# Editing a minibinder against an Odoribacter laneus acyltransferase

The site on this acyltransferase from Odoribacter laneus posed a mixed chemical problem. Aromatic and aliphatic side chains lay among acids, bases and exposed backbone, so a binder had to cover greasy surface without stranding polar groups.

Target sequence: MKHKLLILYCWFIRTVLYFFPDIPIIMKFRGWLYSFVLKQCGRNFQVVHNVIINTPQCFVIGDNVRVGLFVRLNGGQYSECYIKDDVIIGQGTMISASNHEFNGKNYRDKKVTTKYITIINQGSWIGANCSITANSIVPAYSIIGANSCVTRRMENIEGALYGGVPAKFIKKIIIPEND

Starting binder, 65 residues: MSLTKNQIYMIRMMAEVLVEYADDEGKSEIAAEDIEAAYGFFDEEDQEEFAEYFDEFLKEAREAQ

This is the structural model for those sequences.
């Protein structure tokens, strides 16, 4: 089954390169190996040794995306997750690009067929130990403060600091036109 | 290699966040650790440029208080 082969491939990359140091050339090499099973991948994708990528075909990765220690990228078979250019995902953050659905009895037995679209726009910095939930949009040039939970209801103001559970607008950060 | 415009903006955001959290020791320490981890993704030449921008932007953010 194609799904089981993707699990084995991601496990193989993580296992074989686990004990190599987290320096830029090695992190880029991990990213390059993962790119063969992602939906799309830009240049210079950097992945730390203990990152877990599930359902990798869900992910569209831009240029210079950097994923820190203990990050989990949890995709969905029918979903898409865009992580755009120059995004840094802080250590311990989990992206859940799909939801479990209730079947009237439990959440385990229903096959998830809903299409979720999750977007982390360019230039955004996701702080440590955040949760990014399905259908969320992080606006461009924005910061998610550590220990926040981003939901689909978050405001859509670019260049802003957000934080909390659920994450909410805190302040606009002035982005100079020059420099 | 030079830092991109987006990366320079991110460094400014990092400096602004550090100033925003200055009165909360826990938040400021976590932010500092996140910034240090981010710095580690860059090659040595780019790290020097990162540090120069960060110091400049941090000084500006502190003066604007």
């Amino acid at each position: 089954m194609k799904h089981k082969l993707l699990i084995l491939y991601c496990w193989f990359i993580r296992t074989v390169l686990y004990f190599f140091p987290d320096i830029p050339i090695i992190m880029k090499f991990r990213g390059w190996l993962y790119s063969f099973v992602l939906k799309q991948c830009g240049r210079n994708f950097q992945v730390v040794h203990n990152v877990i990528i599930n359902t990798p075909q869900c992910f569209v990765i831009g240029d210079n995306v950097r994923v820190g220690l203990f990050v989990r990228l949890n995709g969905g078979q029918y979903s898409e997750c865009y992580i755009k250019d120059d995004v840094i995902i802080g250590q311990g953050t989990m992206i859940s690009a799909s939801n479990h659905e209730f079947n009237g009895k439990n959440y385990r037995d229903k096959k998830v067929t809903t299409k979720y679209i999750t977007i982390i726009n360019q230039g955004s910095w996701i702080g440590a130990n955040c949760s990014i939930t399905a259908n969320s949009i992080v606006p461009a040039y924005s910061i998610i403060g550590a220990n926040s939970c981003v939901t689909r209801r978050m405001e859509n103001i670019e260049g802003a600091l957000y934080g909390g559970v659920p994450a909410k607008f805190i302040k606009k950060i002035i982005i100079p036109e020059n420099d | 290699m030079s830092l991109t415009k987006n990366q320079i903006y991110m460094i400014r955001m990092m400096a602004e966040v550090l100033v925003e959290y200055a009165d909360d020791e826990g938040k400021s320490e976590i932010a500092a650790e996140d910034i240090e981890a981010a710095y580690g993704f860059f090659d040595e030449e780019d790290q020097e440029e990162f540090a120069e921008y960060f110091d400049e932007f941090l000084k500006e953010a502190r003066e604007a208080q």

Structures and outcomes alike were computed, with nothing measured in a lab.

In the starting model, the binder's first helix ran along target Asp86, Tyr141, Trp125, Ile143 and Lys171. Its second helix crossed target Trp125 and Ala128 and reached toward Met27 and Arg66. Each mutant was made from, and compared with, the best design so far, called the template.

## Mutant 1: Ile8Val, Met13Arg, Phe41Ser

This variant was predicted to bind less strongly than the template, which was kept. In helix 2, Phe41 had nestled among target Met27, Gln46, Val48, Arg66 and Val67. Serine retained only the Arg66 contact and a backbone hydrogen bond to Gln46. In helix 1, Arg13 gave up methionine's contacts with target Tyr141 and Ser142, kept Ile143 and reached Ile173. Position 8 made no steady contact either way. Lost nonpolar packing was a plausible cause, though no edit was isolated.

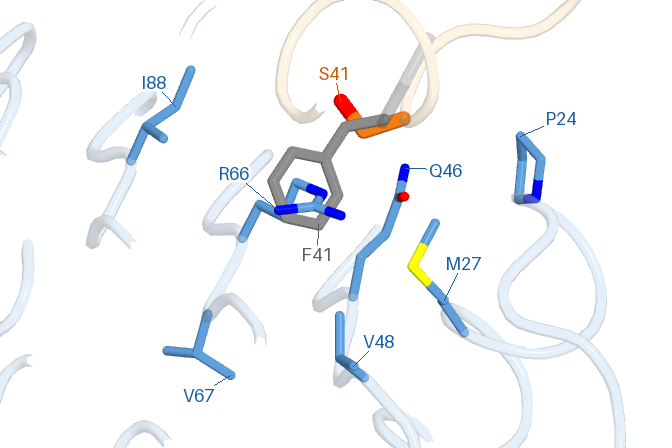
Phe41Ser near target Met27, Gln46, Val48, Arg66 and Val67, with the old side chain gray, the new one orange and target residues blue. Dashes in these pictures mark polar contacts in a single prediction; the text goes by what most predictions agree on, which may be fewer bonds.

## Mutant 2: Phe57Lys

The predicted effect of Phe57Lys on binding was neutral, and the template stayed. Neither side chain at this helix 3 position steadily touched the target, which probably explained why so drastic a chemical change mattered so little.

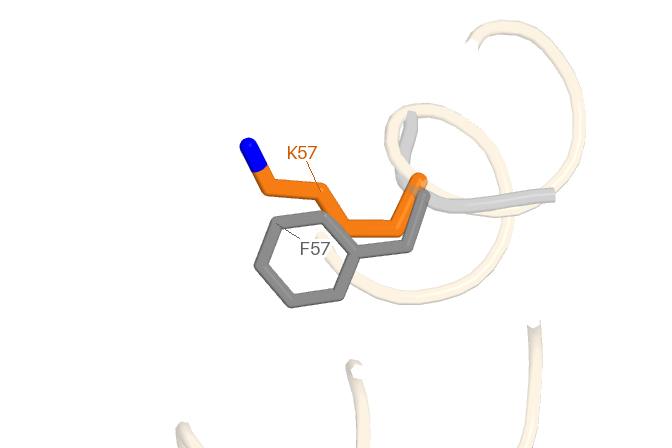
Phe57Lys, with no target residue close enough to be drawn.

## Mutant 3: Glu20Asp, Ile35Leu

I read this pair as a loss for predicted binding, and it was dropped. The shorter Asp20 in helix 1 kept the salt bridge to target Lys171 but no longer packed against it. In helix 2, Leu35 only grazed target Trp125, where isoleucine had rested. Binder Val17 also left Trp125, and binder Ala38 left target Ile88. Even these conservative swaps apparently loosened the fit.

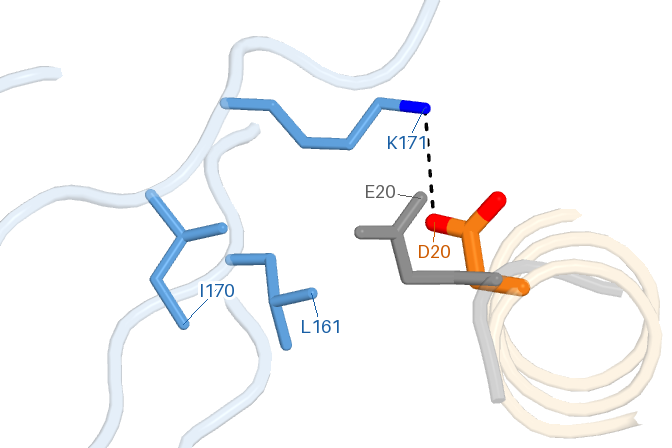
Glu20Asp beside target Leu161, Ile170 and Lys171.

## Mutant 4: Gln7Glu

Gln7Glu seemed to help predicted binding, and this mutant became the template. Early in helix 1, glutamine had merely brushed target Asn64, Arg66 and Asp86. Glutamate, similar in size but charged, formed a salt bridge with Arg66, which evidently outweighed sitting near the like charge of Asp86. Binder Lys5 also gained a salt bridge to target Asp179.

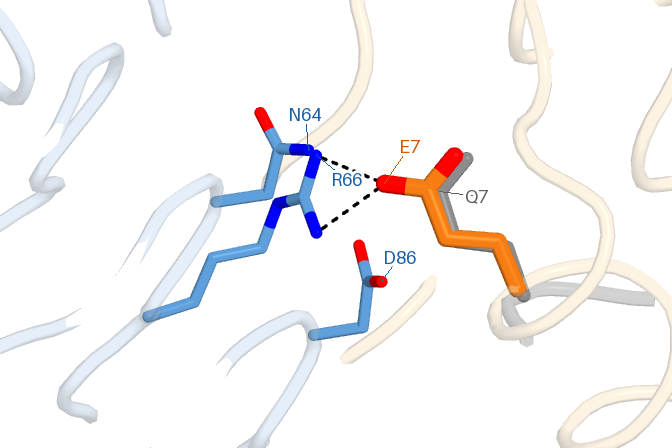
Gln7Glu among target Asn64, Arg66 and Asp86.

## Mutant 5: Val17Leu, Phe41His

This variant was expected to bind far less strongly than the template and was set aside. It had no reliable pose, so only the old contacts could be read. Val17 in helix 1 had sat against target Trp125 and Ile143, where leucine might have been too long. Histidine put a polar ring where Phe41 had met target Met27, Val48, Val67 and Ile88. Either edit could have been responsible.

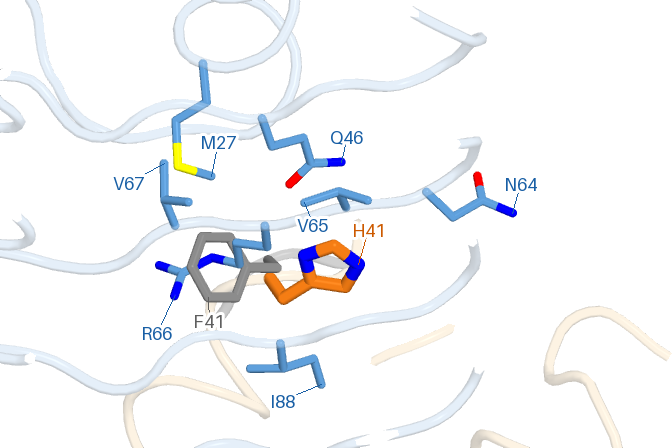
Phe41His near target Met27, Gln46, Arg66, Val67 and Ile88.

## Mutant 6: Asp43Trp

The computed effect of Asp43Trp was a large reduction in binding, so the template stood. In the loop after helix 2, Asp43 had touched target Pro24 and paired with Lys28. The mutant could not be placed with confidence. Tryptophan removed the charge and added considerable bulk, and either change might have disturbed this edge of the interface.

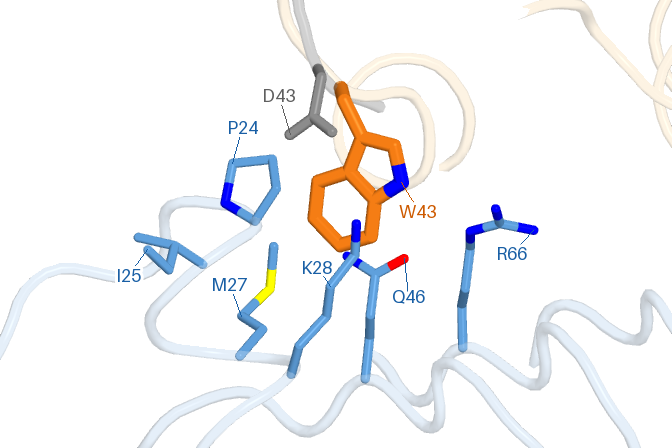
Asp43Trp laid onto the earlier design's pose, near target Pro24, Met27 and Lys28.

## Mutant 7: Val17Gln, Asp43Val

To my eye, these edits were a heavy loss for modelled binding, and neither was kept. No dependable pose emerged. Glutamine brought a polar amide to the greasy patch of target Trp125 and Ile143, while valine removed the acid facing target Lys28. Both replacements of Asp43 had now fared badly, hinting that a small acid suited that loop, although the edit at position 17 confounded this case.

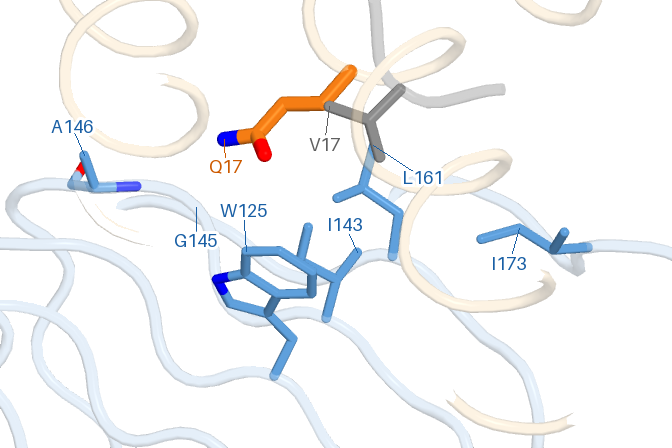
Val17Gln near target Trp125, Ile143, Leu161 and Ile173.

## Mutant 8: Glu7His

Glu7His appeared to hurt predicted binding badly, and Glu7 was retained. Histidine packed against target Asp86 and hydrogen-bonded to it, but the salt bridge to Arg66 was gone. Contacts shifted elsewhere too, with binder Asn6 losing its packing on target Tyr141 and binder Asp43 leaving target Pro24. Together with the glutamine comparison, this suggested that pairing with Arg66 was worth more than accommodating Asp86.

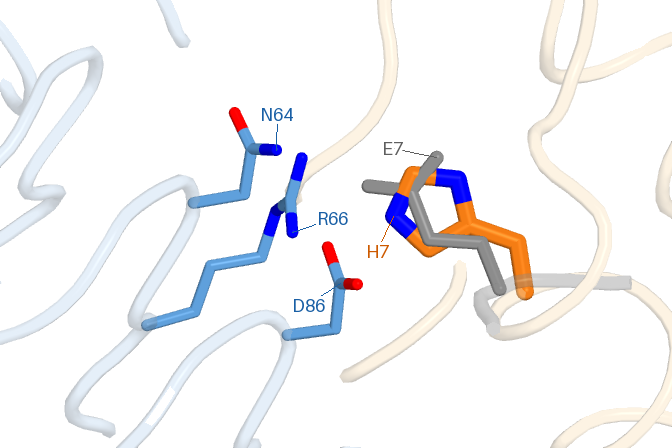
Glu7His among target Asn64, Arg66 and Asp86.

## Mutant 9: Arg12Phe, Val17Leu, Phe42Leu

The triple mutant was predicted to bind much more weakly than the template and was discarded. Its pose was too uncertain to interpret. In the template, Arg12 in helix 1 had lain against target Ile174, and the loop residue Phe42 against target Arg66. Every mutant that replaced Val17 had now suffered heavily, consistent with a tight space beside target Ile143, but that edit had never been made alone.

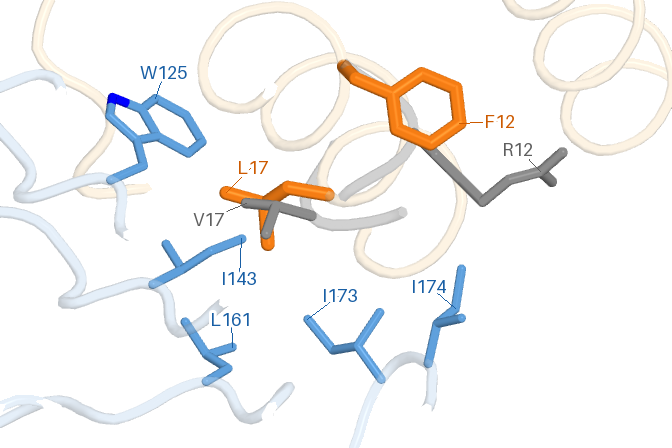
Val17Leu and Arg12Phe laid onto the earlier design's pose, near target Trp125, Ile143, Ile173 and Ile174.

## Mutant 10: Glu16Gln, Ile30Glu

The predicted effect of this pair was an improvement, and both edits entered the template. In helix 1, Glu16 had packed against target Ile173. Gln16 lay against Ile174 and hydrogen-bonded to its backbone, perhaps because an amide can donate a hydrogen bond where a carboxylate cannot. In helix 2, Ile30 had hardly reached target Ala146 and Asn147, whereas Glu30 packed on the first and hydrogen-bonded to the second.

Binder Glu60 also met target Pro176, while binder Lys5 lost its salt bridge. The credit could not be divided between the edits.

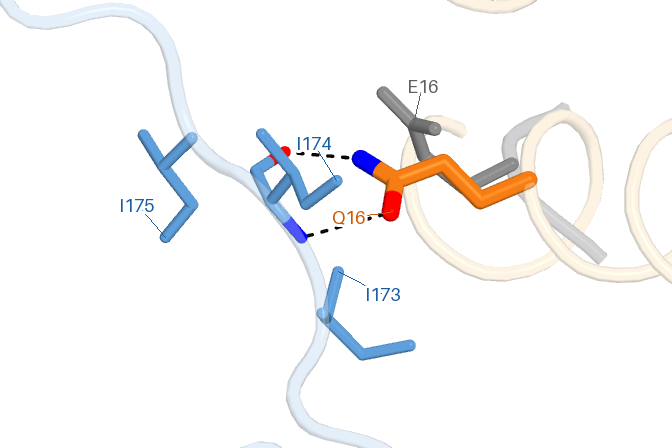
Glu16Gln beside target Ile173, Ile174 and Ile175.

## Mutant 11: Arg12Ala

I took Arg12Ala as a major loss for predicted binding, and the template was unchanged. The mutant had no trustworthy pose. Arg12 had only skimmed target Ile174, Ile175 and Pro176, so its contacts did not explain the size of the effect. Its length or charge may have mattered, which would also fit the earlier mutant carrying Arg12Phe.

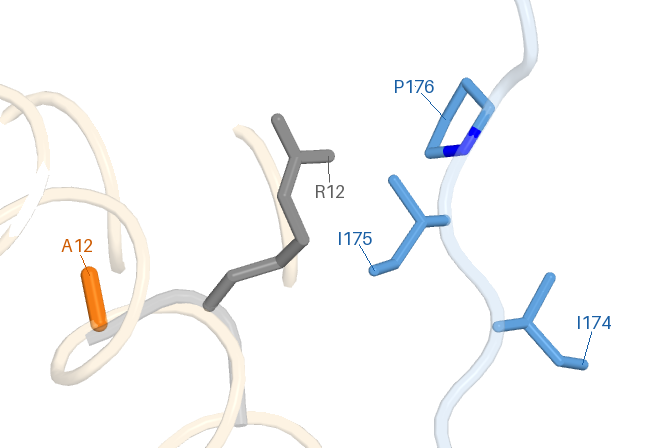
Arg12Ala laid onto the earlier design's pose, beside target Ile174, Ile175 and Pro176.

## Mutant 12: Lys27Ile, Asp34Glu

These helix 2 edits seemed to damage modelled binding severely and were not carried forward. Lys27 had made no steady target contact. Asp34 had packed against target Trp125 and Ala128 and hydrogen-bonded to the Ala128 backbone. Without a credible pose, I could not tell whether the longer acid, the lost lysine or their combination was at fault.

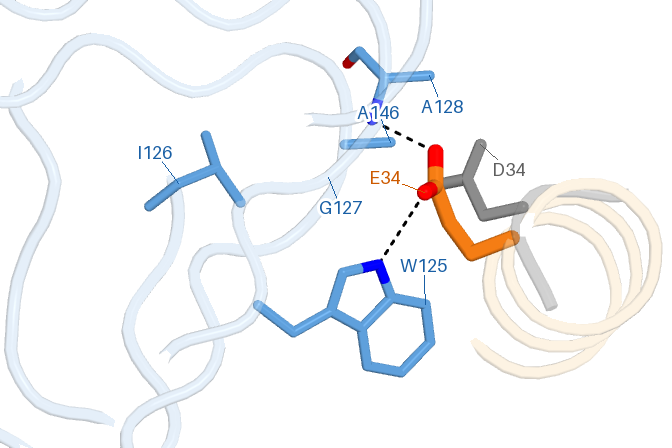
Asp34Glu near target Trp125, Gly127 and Ala128.

## Mutant 13: Thr4Val, Glu60Asp

This variant was computed to bind far less strongly than the template, which remained in place. Thr4, in the loop before helix 1, had hydrogen-bonded to target Asp86. Valine, similar in shape but lacking the hydroxyl, made only glancing contact. In helix 3, the shorter Asp60 no longer reached target Pro176. Binder Gln16 and Ala38 also lost packing. The missing hydrogen bond was a reasonable suspect, though it was not isolated.

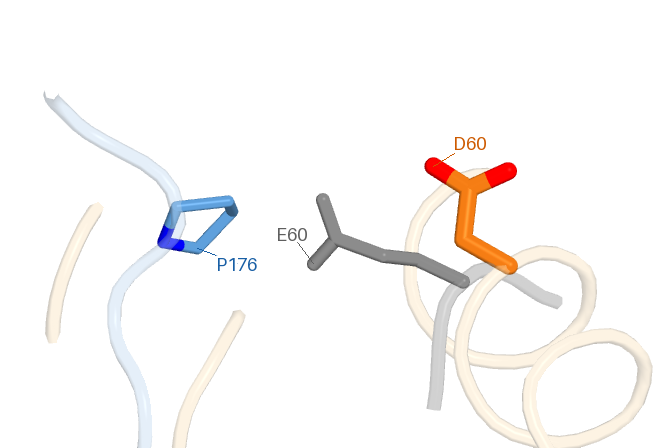
Glu60Asp near target Pro176.

## Mutant 14: Glu20Pro

The effect of Glu20Pro on predicted binding was a steep reduction, and the edit was dropped. No pose could be trusted. Proline removed the charge that had paired with target Lys171, and, lacking a backbone NH, it probably also distorted helix 1.

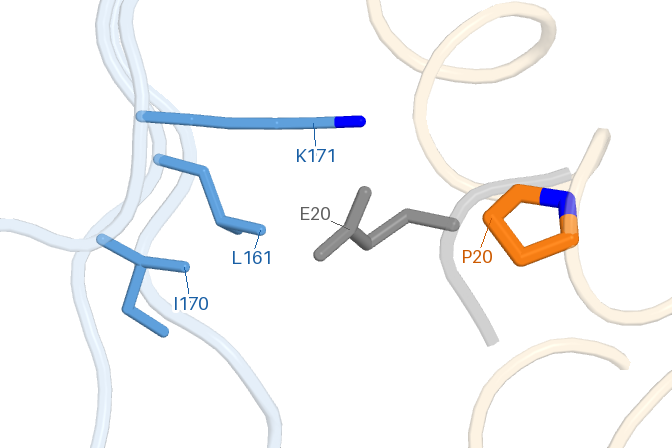
Glu20Pro beside target Leu161, Ile170 and Lys171.

## Mutant 15: Glu20Asp, Glu30Ser, Phe41Met

As I saw it, this trio made no real difference to predicted binding, so the template was kept. Asp20 held the salt bridge to target Lys171 and this time packed against it too, so aspartate was not always costly here. Ser30 lost the hydrogen bond to target Asn147 and scarcely reached Ala146.

Met41 kept target Met27, Arg66, Val67 and the backbone bond to Gln46, trading Val48 and Ile88 for Gly68. A flexible nonpolar chain seemed able to stand in for the ring, although gains and losses among the edits may have cancelled.

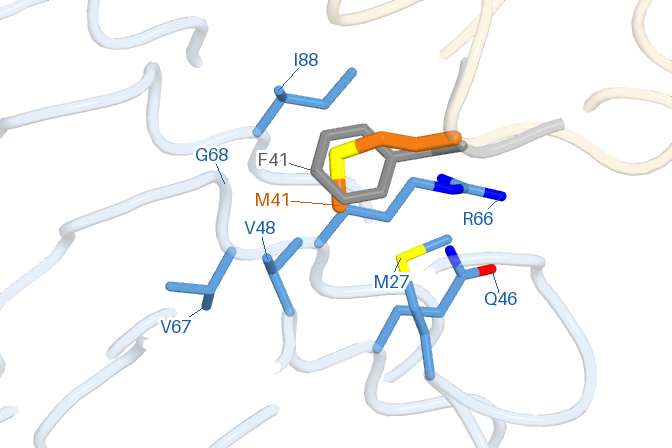
Phe41Met among target Met27, Gln46, Arg66, Val67 and Gly68.

## Mutant 16: Tyr9Ile, Asp34Glu, Ala37Asp

These edits appeared to help predicted binding, and all three were carried forward. In helix 1, Ile9 kept tyrosine's contact with target Tyr141 but not with Ile175. In helix 2, Glu34 preserved the packing on target Trp125 and Ala128 and the bond to the Ala128 backbone, and it added Gly127. Asp37 just brushed target Gln91, where alanine had made no steady contact.

These modest changes did not single out a cause. Glu34 was acceptable here, so the drop in mutant 12 more likely involved Lys27Ile or the surrounding sequence.

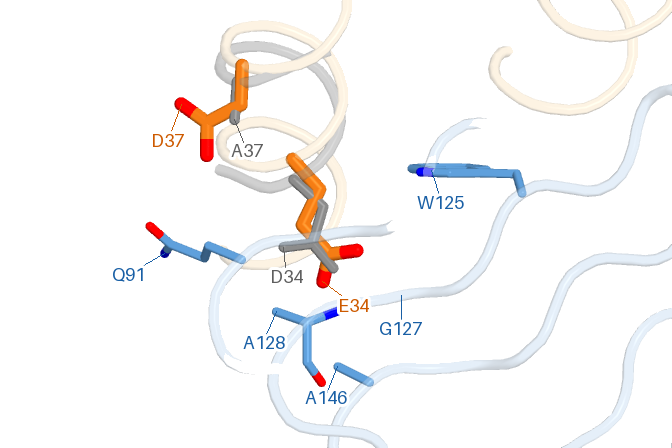
Asp34Glu and Ala37Asp near target Gln91, Trp125, Gly127 and Ala128.

## The best design

Mutant 16 was the best overall, with a confidently modelled interface and much stronger predicted binding than the start. It carried Gln7Glu, Tyr9Ile, Glu16Gln, Ile30Glu, Asp34Glu and Ala37Asp.

Final sequence: MSLTKNEIIMIRMMAQVLVEYADDEGKSEEAAEEIEDAYGFFDEEDQEEFAEYFDEFLKEAREAQ

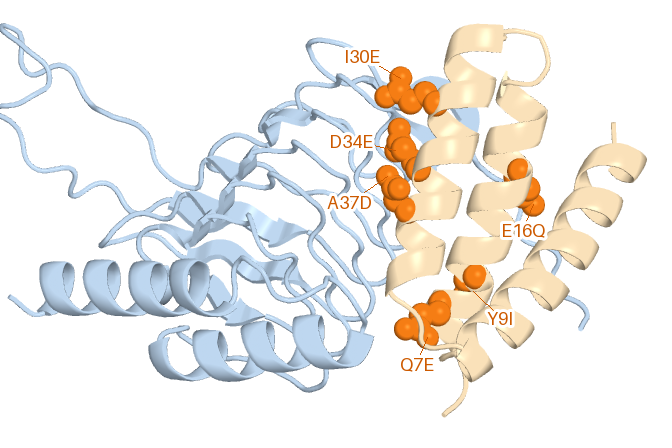
The final complex, with the target pale blue, the binder pale orange and side chains that differ from the start as orange spheres.

## What this target wanted from a binder

The predictions favored a nonpolar center. Binder Met10, Met14 and Ile35 covered target Trp125, Met13 and the compact Val17 met target Ile143, and Ile9 rested on target Tyr141. Binder position 41 suited a large hydrophobic side chain, phenylalanine or possibly methionine, against target Met27 and Val67.

Around that center, they favored matched polar groups. The clearest case was binder Glu7 opposite target Arg66. The best model also had hydrogen-bonding side chains at binder positions 4 and 6 for target Asp86, an acid at 20 for target Lys171, and Gln16 and Glu34 bonded to the target backbone. Binder Arg12 and Asp43 were worth keeping despite their modest final contacts.

The predictions argued against histidine at binder position 7, alanine at 12, proline at 20 and tryptophan at 43. Less certainly, because the edits came in groups, they disfavored larger residues at 17, polar ones at 41 and removal of the hydroxyl at 4.